# Swapping side chains on a minibinder for phosphopantetheine adenylyltransferase

Our starting design was a 65-residue minibinder, five strands and a helix, set against phosphopantetheine adenylyltransferase from Chloroflexota. Every structure and effect described here came from computation, not measurement.

Target sequence: MVRAVFPGTFDPIHYGHIDIAKRAARLFDEVVVAVYDKPLKKLLFSPETRIALAKKTLNGLDNIRITGYSGLTVDFCHEIDAQVIVRGLRVFSDFEYEFRIALANHSLAPNIEVVALITNKKRIRKYYLERFIHGYTASRRSPGRTF

Starting design: MKVEFYIIDDNILYGKNEEGDDVFVIALEDKTAIIIWYDSDTGKFEQAEIAKSAFDLIKELAEKQ

Folding the sequences together gives this model.
Amino acid sequence: MVRAVFPGTFDPIHYGHIDIAKRAARLFDEVVVAVYDKPLKKLLFSPETRIALAKKTLNGLDNIRITGYSGLTVDFCHEIDAQVIVRGLRVFSDFEYEFRIALANHSLAPNIEVVALITNKKRIRKYYLERFIHGYTASRRSPGRTF
Amino acid sequence: MKVEFYIIDDNILYGKNEEGDDVFVIALEDKTAIIIWYDSDTGKFEQAEIAKSAFDLIKELAEKQ
């Protein structure tokens, strides 16, 4: 049995994350989508909401489970008897960063492998974004208007 | 939930994060949704495509507050 951890902030989980989780679930016996509880960056959603969104989004995949964690990812892997950390690579410019992270994790826990999955670019909804930004800008210049 | 969302209409949610940045969640016609937020560090709107089920959950949470 091979258990993989897919760690991240997931604020919120999006189709890039869903793609990686589903592909990892085809490669490993179980995938744990591990929502980091207290990252040091700005957040849109609480840990509880980020977990709930991931559960709702990934519902119906019987070898994926979602949980929160804190501390080092390799320590979490040891706690749950996981052997693999899954990462996504969106663009080649992420490679050096991900390579250094993988080296650090391997040095800390040599029995845990880091696997990088190359993500496909998703289409950009530029039309909706541009029209929405225009409407938002017009609303701010007309103080009697609200959303 | 850190952002308290308000329902603008059936398909548009709006709120502000704790930093006062604008956040929108918009349901699209193809059973997807988009989240849009202003990132004050970059001075740009950022976006991500999310599942419609995620939009539905965020809307439910907004209705309960």

The binder's strands lay against target Leu44 and Phe45 on one side and target Leu129, Phe132 and Tyr136 on the other. Its fifth strand made a backbone hydrogen bond with target Tyr15, and its helix rested on target Ala52, Leu53 and Lys56. Each candidate was built on the running best and compared with it; swaps always name binder residues.

## 1. Ile8Met/Asp21Asn/Ala51Met/Ser53Glu

Ile8 touched target Phe147, Ala51 target Thr57, and Ser53 target Lys56; Asp21 had no steady partner. Computed binding went up, and this candidate became the running best. Met51 reached target Tyr15 and Ile18 as well as Thr57, while Met8 only grazed target Tyr136. The added hydrophobic packing plausibly helped, though the four swaps share the credit.

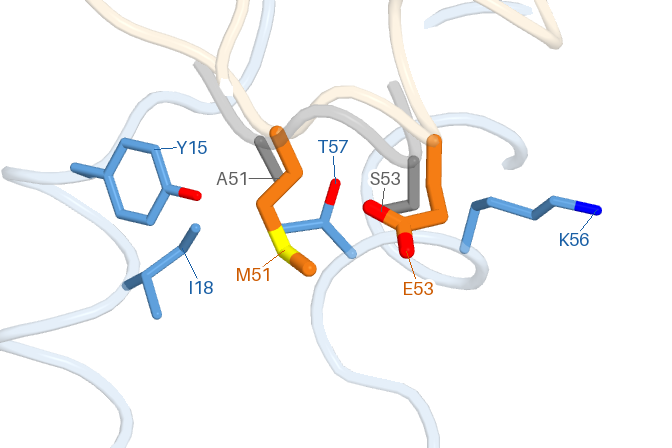
Ala51Met and Ser53Glu near target Tyr15, Ile18, Lys56 and Thr57, with old side chains gray, new ones orange and target residues blue. In every panel, a dashed line is a polar contact in that particular model; the text follows the consensus of the predictions, so the two can differ.

## 2. Leu28Val

Leu28, in a loop, lay against target Arg125. The swap was predicted to be deleterious and was dropped. Valine touched target Tyr128 instead, and binder Asp30 and Thr32 lost their polar bonds to Arg125, although binder Glu29 gained one. Leucine's extra reach may hold that arginine in place.

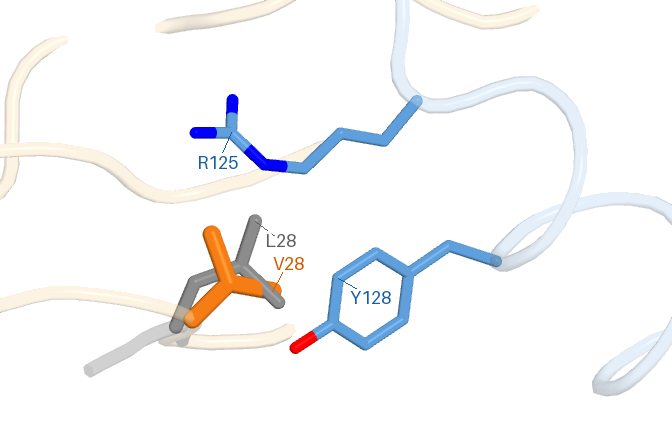
Leu28Val with target Arg125 and Tyr128.

## 3. Ile12Thr/Glu18Lys/Met51Leu/Leu57Ala

Ile12 touched target Phe132, Met51 the target's Tyr15 patch, and Leu57 target Ala52 and Leu53; Glu18 had no lasting contact. The calculation strongly disfavored this set. Leu51 kept methionine's partners, but Thr12 and Ala57 lost their hydrophobic ones and the binder shifted. Shrinking those two side chains is a likely cause.

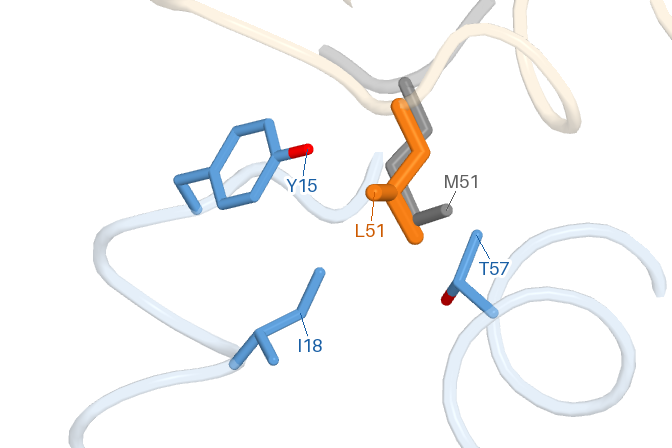
Met51Leu with target Tyr15, Ile18 and Thr57.

## 4. Phe24Tyr/Leu28Val

Phe24, on the third strand, sat against target Phe132 and Tyr136, and Leu28 against target Arg125. This candidate was expected to be a much weaker binder. Tyr24 kept both aromatic neighbors, while Val28 had no steady contact. The drop exceeded that of Leu28Val alone, suggesting that the hydroxyl added a cost.

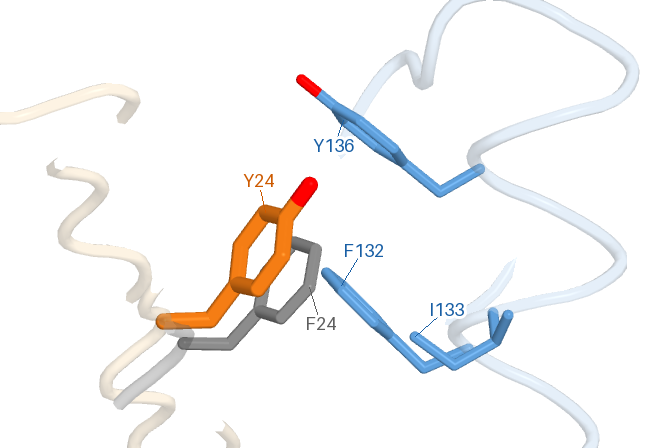
Phe24Tyr with target Phe132, Ile133 and Tyr136.

## 5. Phe5Tyr/Glu18Asp/Phe24Leu/Ile35Arg

Phe5 touched target Phe45, Phe24 target Phe132 and Tyr136, and Ile35 target Pro12, Leu44 and Phe45; Glu18 was free. Computed binding fell sharply, and the binder could not be placed reliably. Pushing a charged arginine into a hydrophobic patch is the chief suspect, but it was not tested alone.

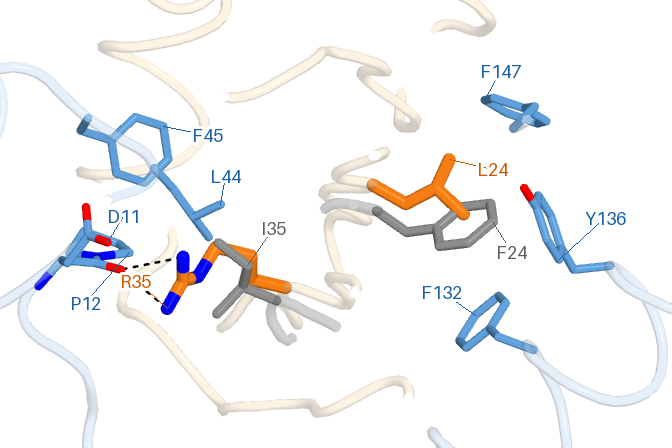
Ile35Arg and Phe24Leu among target Pro12, Leu44, Phe45, Phe132 and Tyr136.

## 6. Lys2Val

Lys2 lay on target Leu43 and Phe45 and shared a backbone hydrogen bond with target Leu44. The swap was predicted to be neutral, so lysine stayed. Valine nestled against target Leu44, Phe45 and Ser46, suggesting that this position needs no charge.

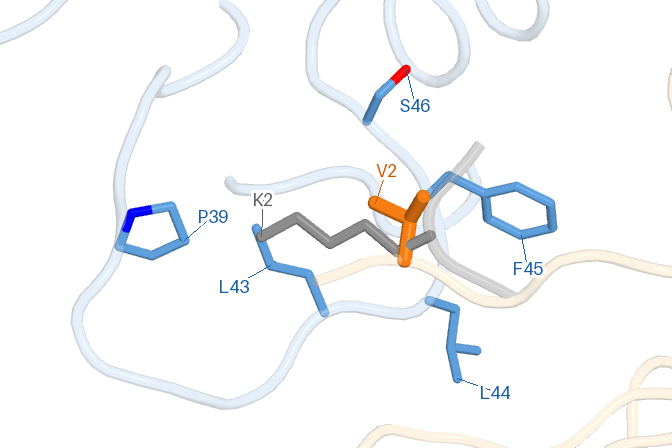
Lys2Val beside target Leu43, Leu44, Phe45 and Ser46.

## 7. Ala48Lys

Ala48, on the fifth strand, touched target His14. Lysine was disfavored by the calculation. It kept that contact but brought a positive charge close to target Arg90, which probably repelled it.

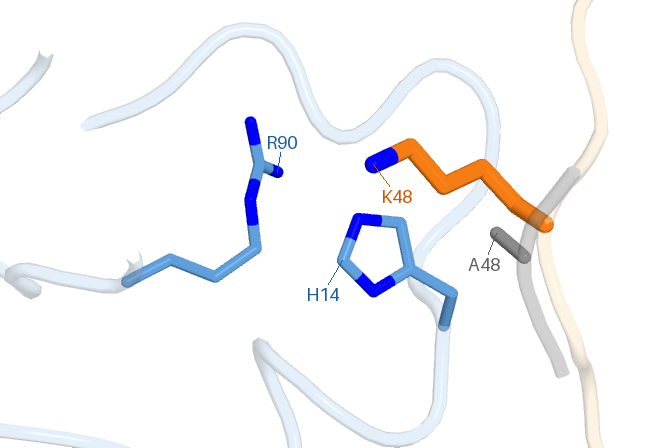
Ala48Lys with target His14 and Arg90.

## 8. Glu19Lys/Asp22Glu/Ile36Leu/Leu61Ile

Glu19 touched target Lys42, and Ile36 target Leu129 and Ile133; Asp22 and Leu61 only brushed target Arg145 and Thr49, respectively. Computed binding went down. Glu22 gained a hydrogen bond to target Tyr136 and a salt bridge to target Arg140, but Lys19 left Lys42, and Leu36 traded its partners for target Phe132. Those losses may have outweighed the new bonds.

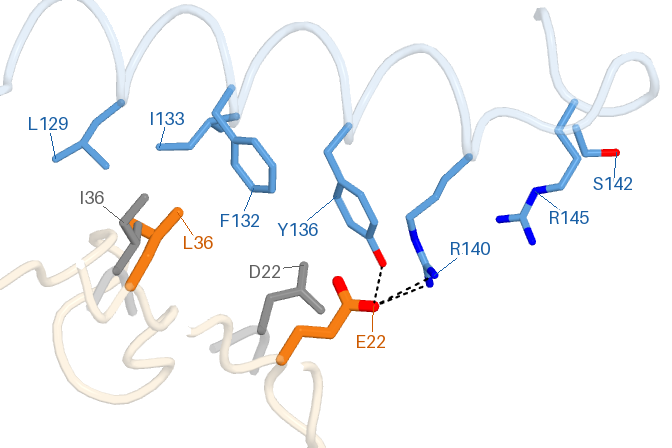
Asp22Glu and Ile36Leu near target Leu129, Phe132, Ile133, Tyr136 and Arg140.

## 9. Glu49Lys/Ile58Leu

Glu49 bonded to the backbone of target Tyr15 and formed salt bridges with target Arg123 and Arg125; Ile58 touched target Phe45 and Leu53. A weaker binder was expected from this pair. Leu58 kept its partners and Lys49 its backbone bond, but both salt bridges vanished, as did three neighboring contacts with Arg125. Charge reversal is the likelier explanation.

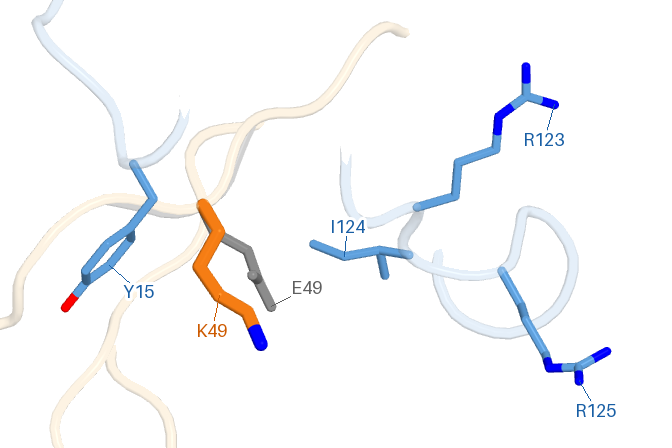
Glu49Lys with target Tyr15, Arg123 and Arg125.

## 10. Gln47Glu

Gln47, on the fifth strand, rested on target Leu129. The change was predicted to be deleterious. Glutamate moved to target Ile124, and binder Thr32 and Ile34 lost hold of target Arg125. Despite the basic residues nearby, this spot may prefer a neutral amide, which can also donate hydrogen bonds.

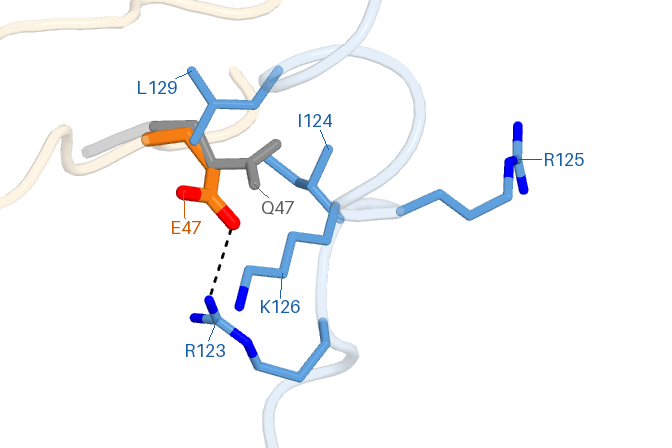
Gln47Glu near target Ile124, Arg125 and Leu129.

## 11. Met8Pro/Asp9Glu/Leu28Pro/Leu57Glu

Met8 grazed target Tyr136, Leu28 touched target Arg125, and Leu57 target Ala52 and Leu53; Asp9 had no regular partner. Computed binding dropped steeply. Glu57 formed a salt bridge with target Lys56, but neither proline made steady contact. The prolines may have distorted the backbone, especially in the first strand.

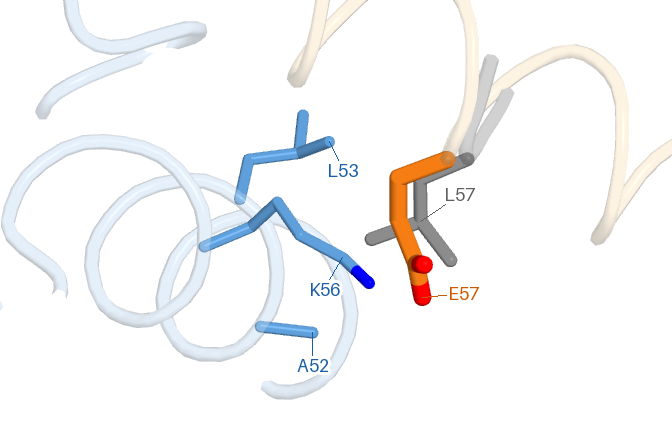
Leu57Glu with target Ala52, Leu53 and Lys56.

## 12. Ile35Asn

Ile35, on the fourth strand, sat among target Pro12, Leu44 and Phe45. The calculation came out heavily against asparagine. It hardly reached Pro12, the binder shifted, and binder Val3 lost its backbone bond to target Leu44. As the arginine candidate had hinted, this patch appears to need a hydrophobic side chain.

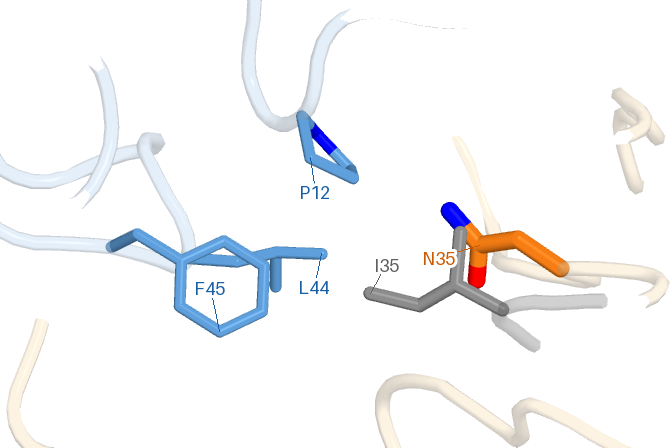
Ile35Asn with target Pro12, Leu44 and Phe45.

## 13. Asn17Thr/Glu53Ala

Asn17, on the second strand, brushed target Leu44, and Glu53 lay against target Lys56. The pair was predicted to be beneficial and became the running best. The contacts stayed the same and do not explain the gain. Threonine generally suits strands and alanine helices, so the fold itself may have benefited.

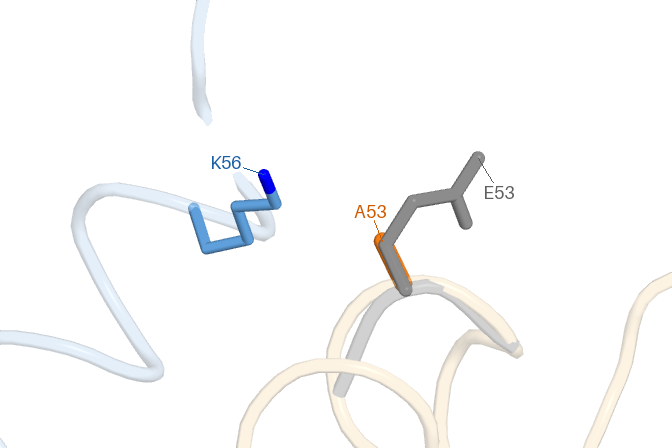
Glu53Ala with target Lys56.

## 14. Met1Phe/Thr17Ala/Ala53Phe/Ala54Gln

Met1 touched target Phe45 and Ala53 target Lys56; Thr17 skimmed target Leu44, and Ala54 target Leu53 and Thr57. This candidate was expected to bind far more weakly. No trustworthy arrangement of the complex emerged, leaving no contacts from which to assign blame.

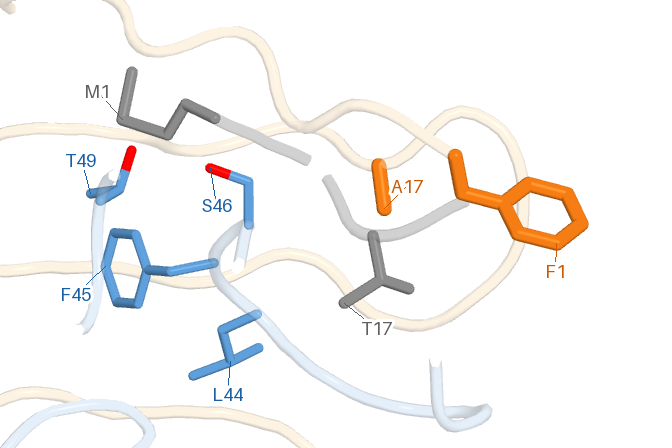
Met1Phe and Thr17Ala, laid onto the earlier design's pose, near target Leu44, Phe45, Ser46 and Thr49.

## 15. Ala48Phe

Ala48 still touched only target His14. Computed binding rose, and phenylalanine joined the running best. The ring lay against both His14 and target Lys122, while contacts elsewhere rearranged. It probably covered more surface than alanine without lysine's repulsive charge.

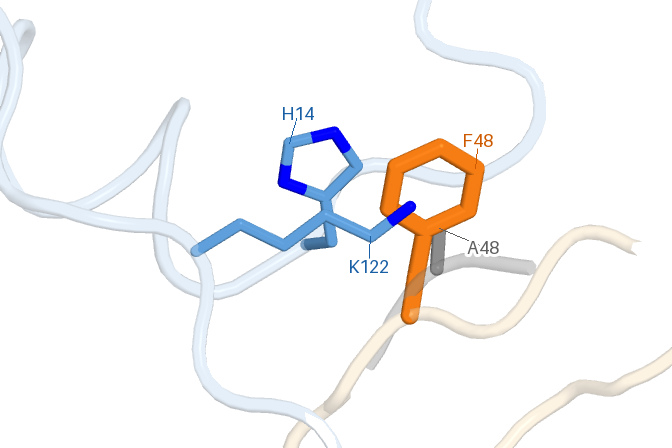
Ala48Phe with target His14 and Lys122.

## 16. Met8Ile/Leu28Val/Phe48Leu/Met51Ala

Met8 touched target Gly144, Leu28 target Arg125 and Tyr128, Phe48 target His14 and Lys122, and Met51 target Tyr15, Ile18 and Thr57. The combination was predicted to be strongly deleterious. Every position gave something up: Ile8 lost Gly144, Val28 lost Arg125, Leu48 lost Lys122, and Ala51 kept only Thr57. These losses probably added together.

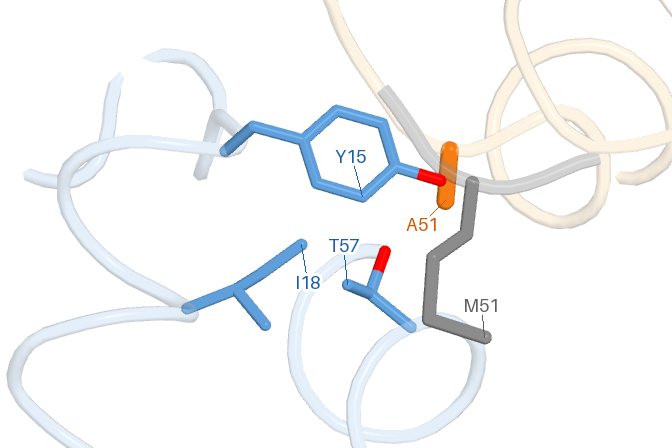
Met51Ala with target Tyr15, Ile18 and Thr57.

## 17. Gln47Ile

In this running best, Gln47 made hydrogen bonds involving the backbone with target Lys122 and Arg125. Isoleucine was strongly disfavored by the calculation. It touched only target Leu129, and the binder slid. Together with the glutamate result, this suggests that the neutral amide matters here.

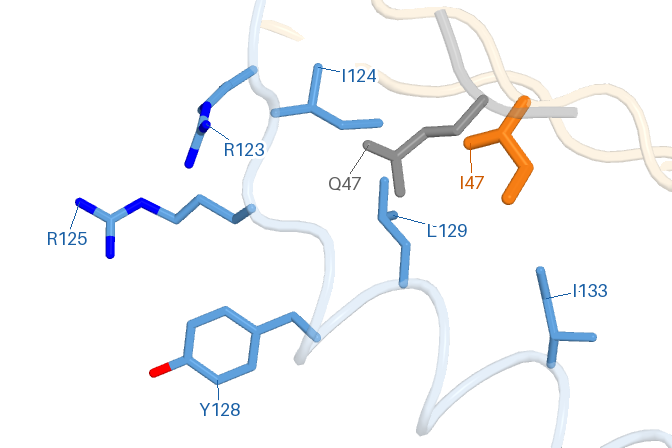
Gln47Ile near target Arg125, Tyr128 and Leu129.

## 18. Thr17Ala

Thr17 made only glancing contact with target Leu44. Computed binding plunged. Alanine made no steady contact and the binder shifted, with binder Asp22 and Phe24 leaving target Phe132. So faint a contact hardly explains the loss; threonine may instead support the strand. This swap could also account for much of the loss in candidate 14.

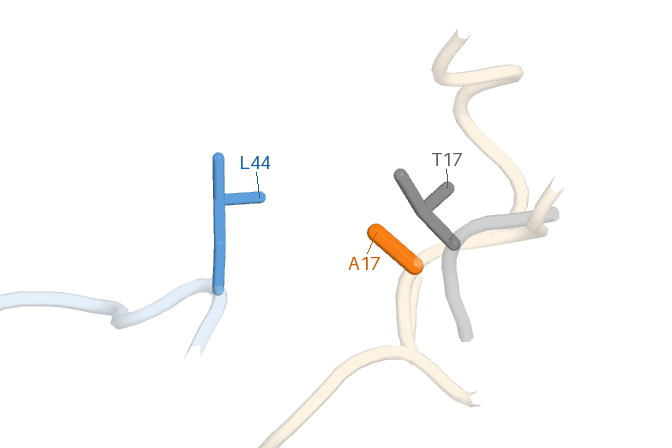
Thr17Ala with target Leu44.

## 19. Ile36Val/Phe45Trp/Phe48Tyr/Leu57Glu

Ile36 touched target Leu129 and Phe132, and binder Phe45 target Phe132, Ile133 and Tyr136. Phe48 lay on target His14 and Lys122, and Leu57 on target Ala52 and Leu53. The expectation was a much weaker binder. Tyr48 kept its partners, but Val36 retained only Leu129, Trp45 only Ile133, and Glu57 lost Ala52. Poorer hydrophobic fit is a plausible cause, though no swap was isolated.

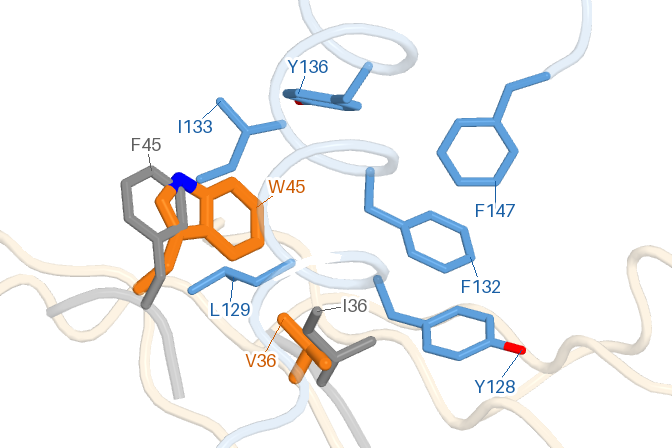
Phe45Trp and Ile36Val near target Leu129, Phe132, Ile133 and Tyr136.

## What this target wants

The best design overall was candidate 15, carrying Ile8Met/Asn17Thr/Asp21Asn/Ala48Phe/Ala51Met/Ser53Ala. Its interface was modelled with confidence, and it was predicted to bind far better than the start.

Final design: MKVEFYIMDDNILYGKTEEGNDVFVIALEDKTAIIIWYDSDTGKFEQFEIMKAAFDLIKELAEKQ

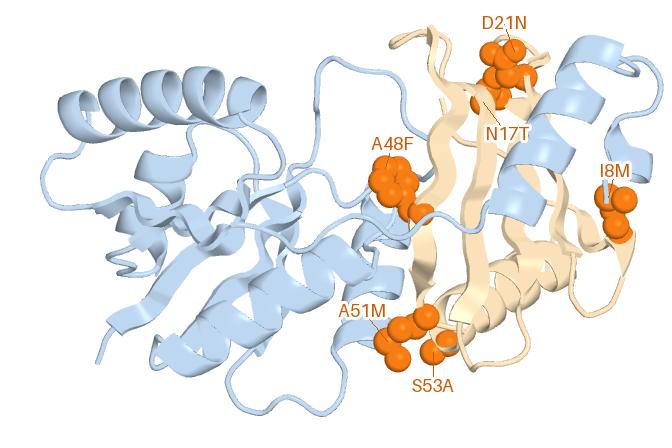
The final complex, with the target pale blue, the binder pale orange and side chains that differ from the start as orange spheres.

The predictions favor a broad hydrophobic face. Single swaps support binder Ile35 against target Pro12, Leu44 and Phe45, binder Leu28 against target Arg125, and binder Phe48 against target His14 and Lys122. Grouped swaps suggest, less firmly, keeping binder Phe24, Ile36 and Phe45 around target Phe132, a long nonpolar side chain at binder position 51, and binder Leu57 on target Ala52 and Leu53.

Among the binder's polar residues, the predictions favor Gln47 for its neutral amide, Thr17 over alanine, and probably acidic Asp30 and Glu49 facing target Arg125. Binder position 2 tolerated valine. The calculation argues against polar side chains at binder position 35, positive charge at 48 and probably 49, and trimming side chains that already reach the target. New salt bridges did not rescue candidates that gave up packing.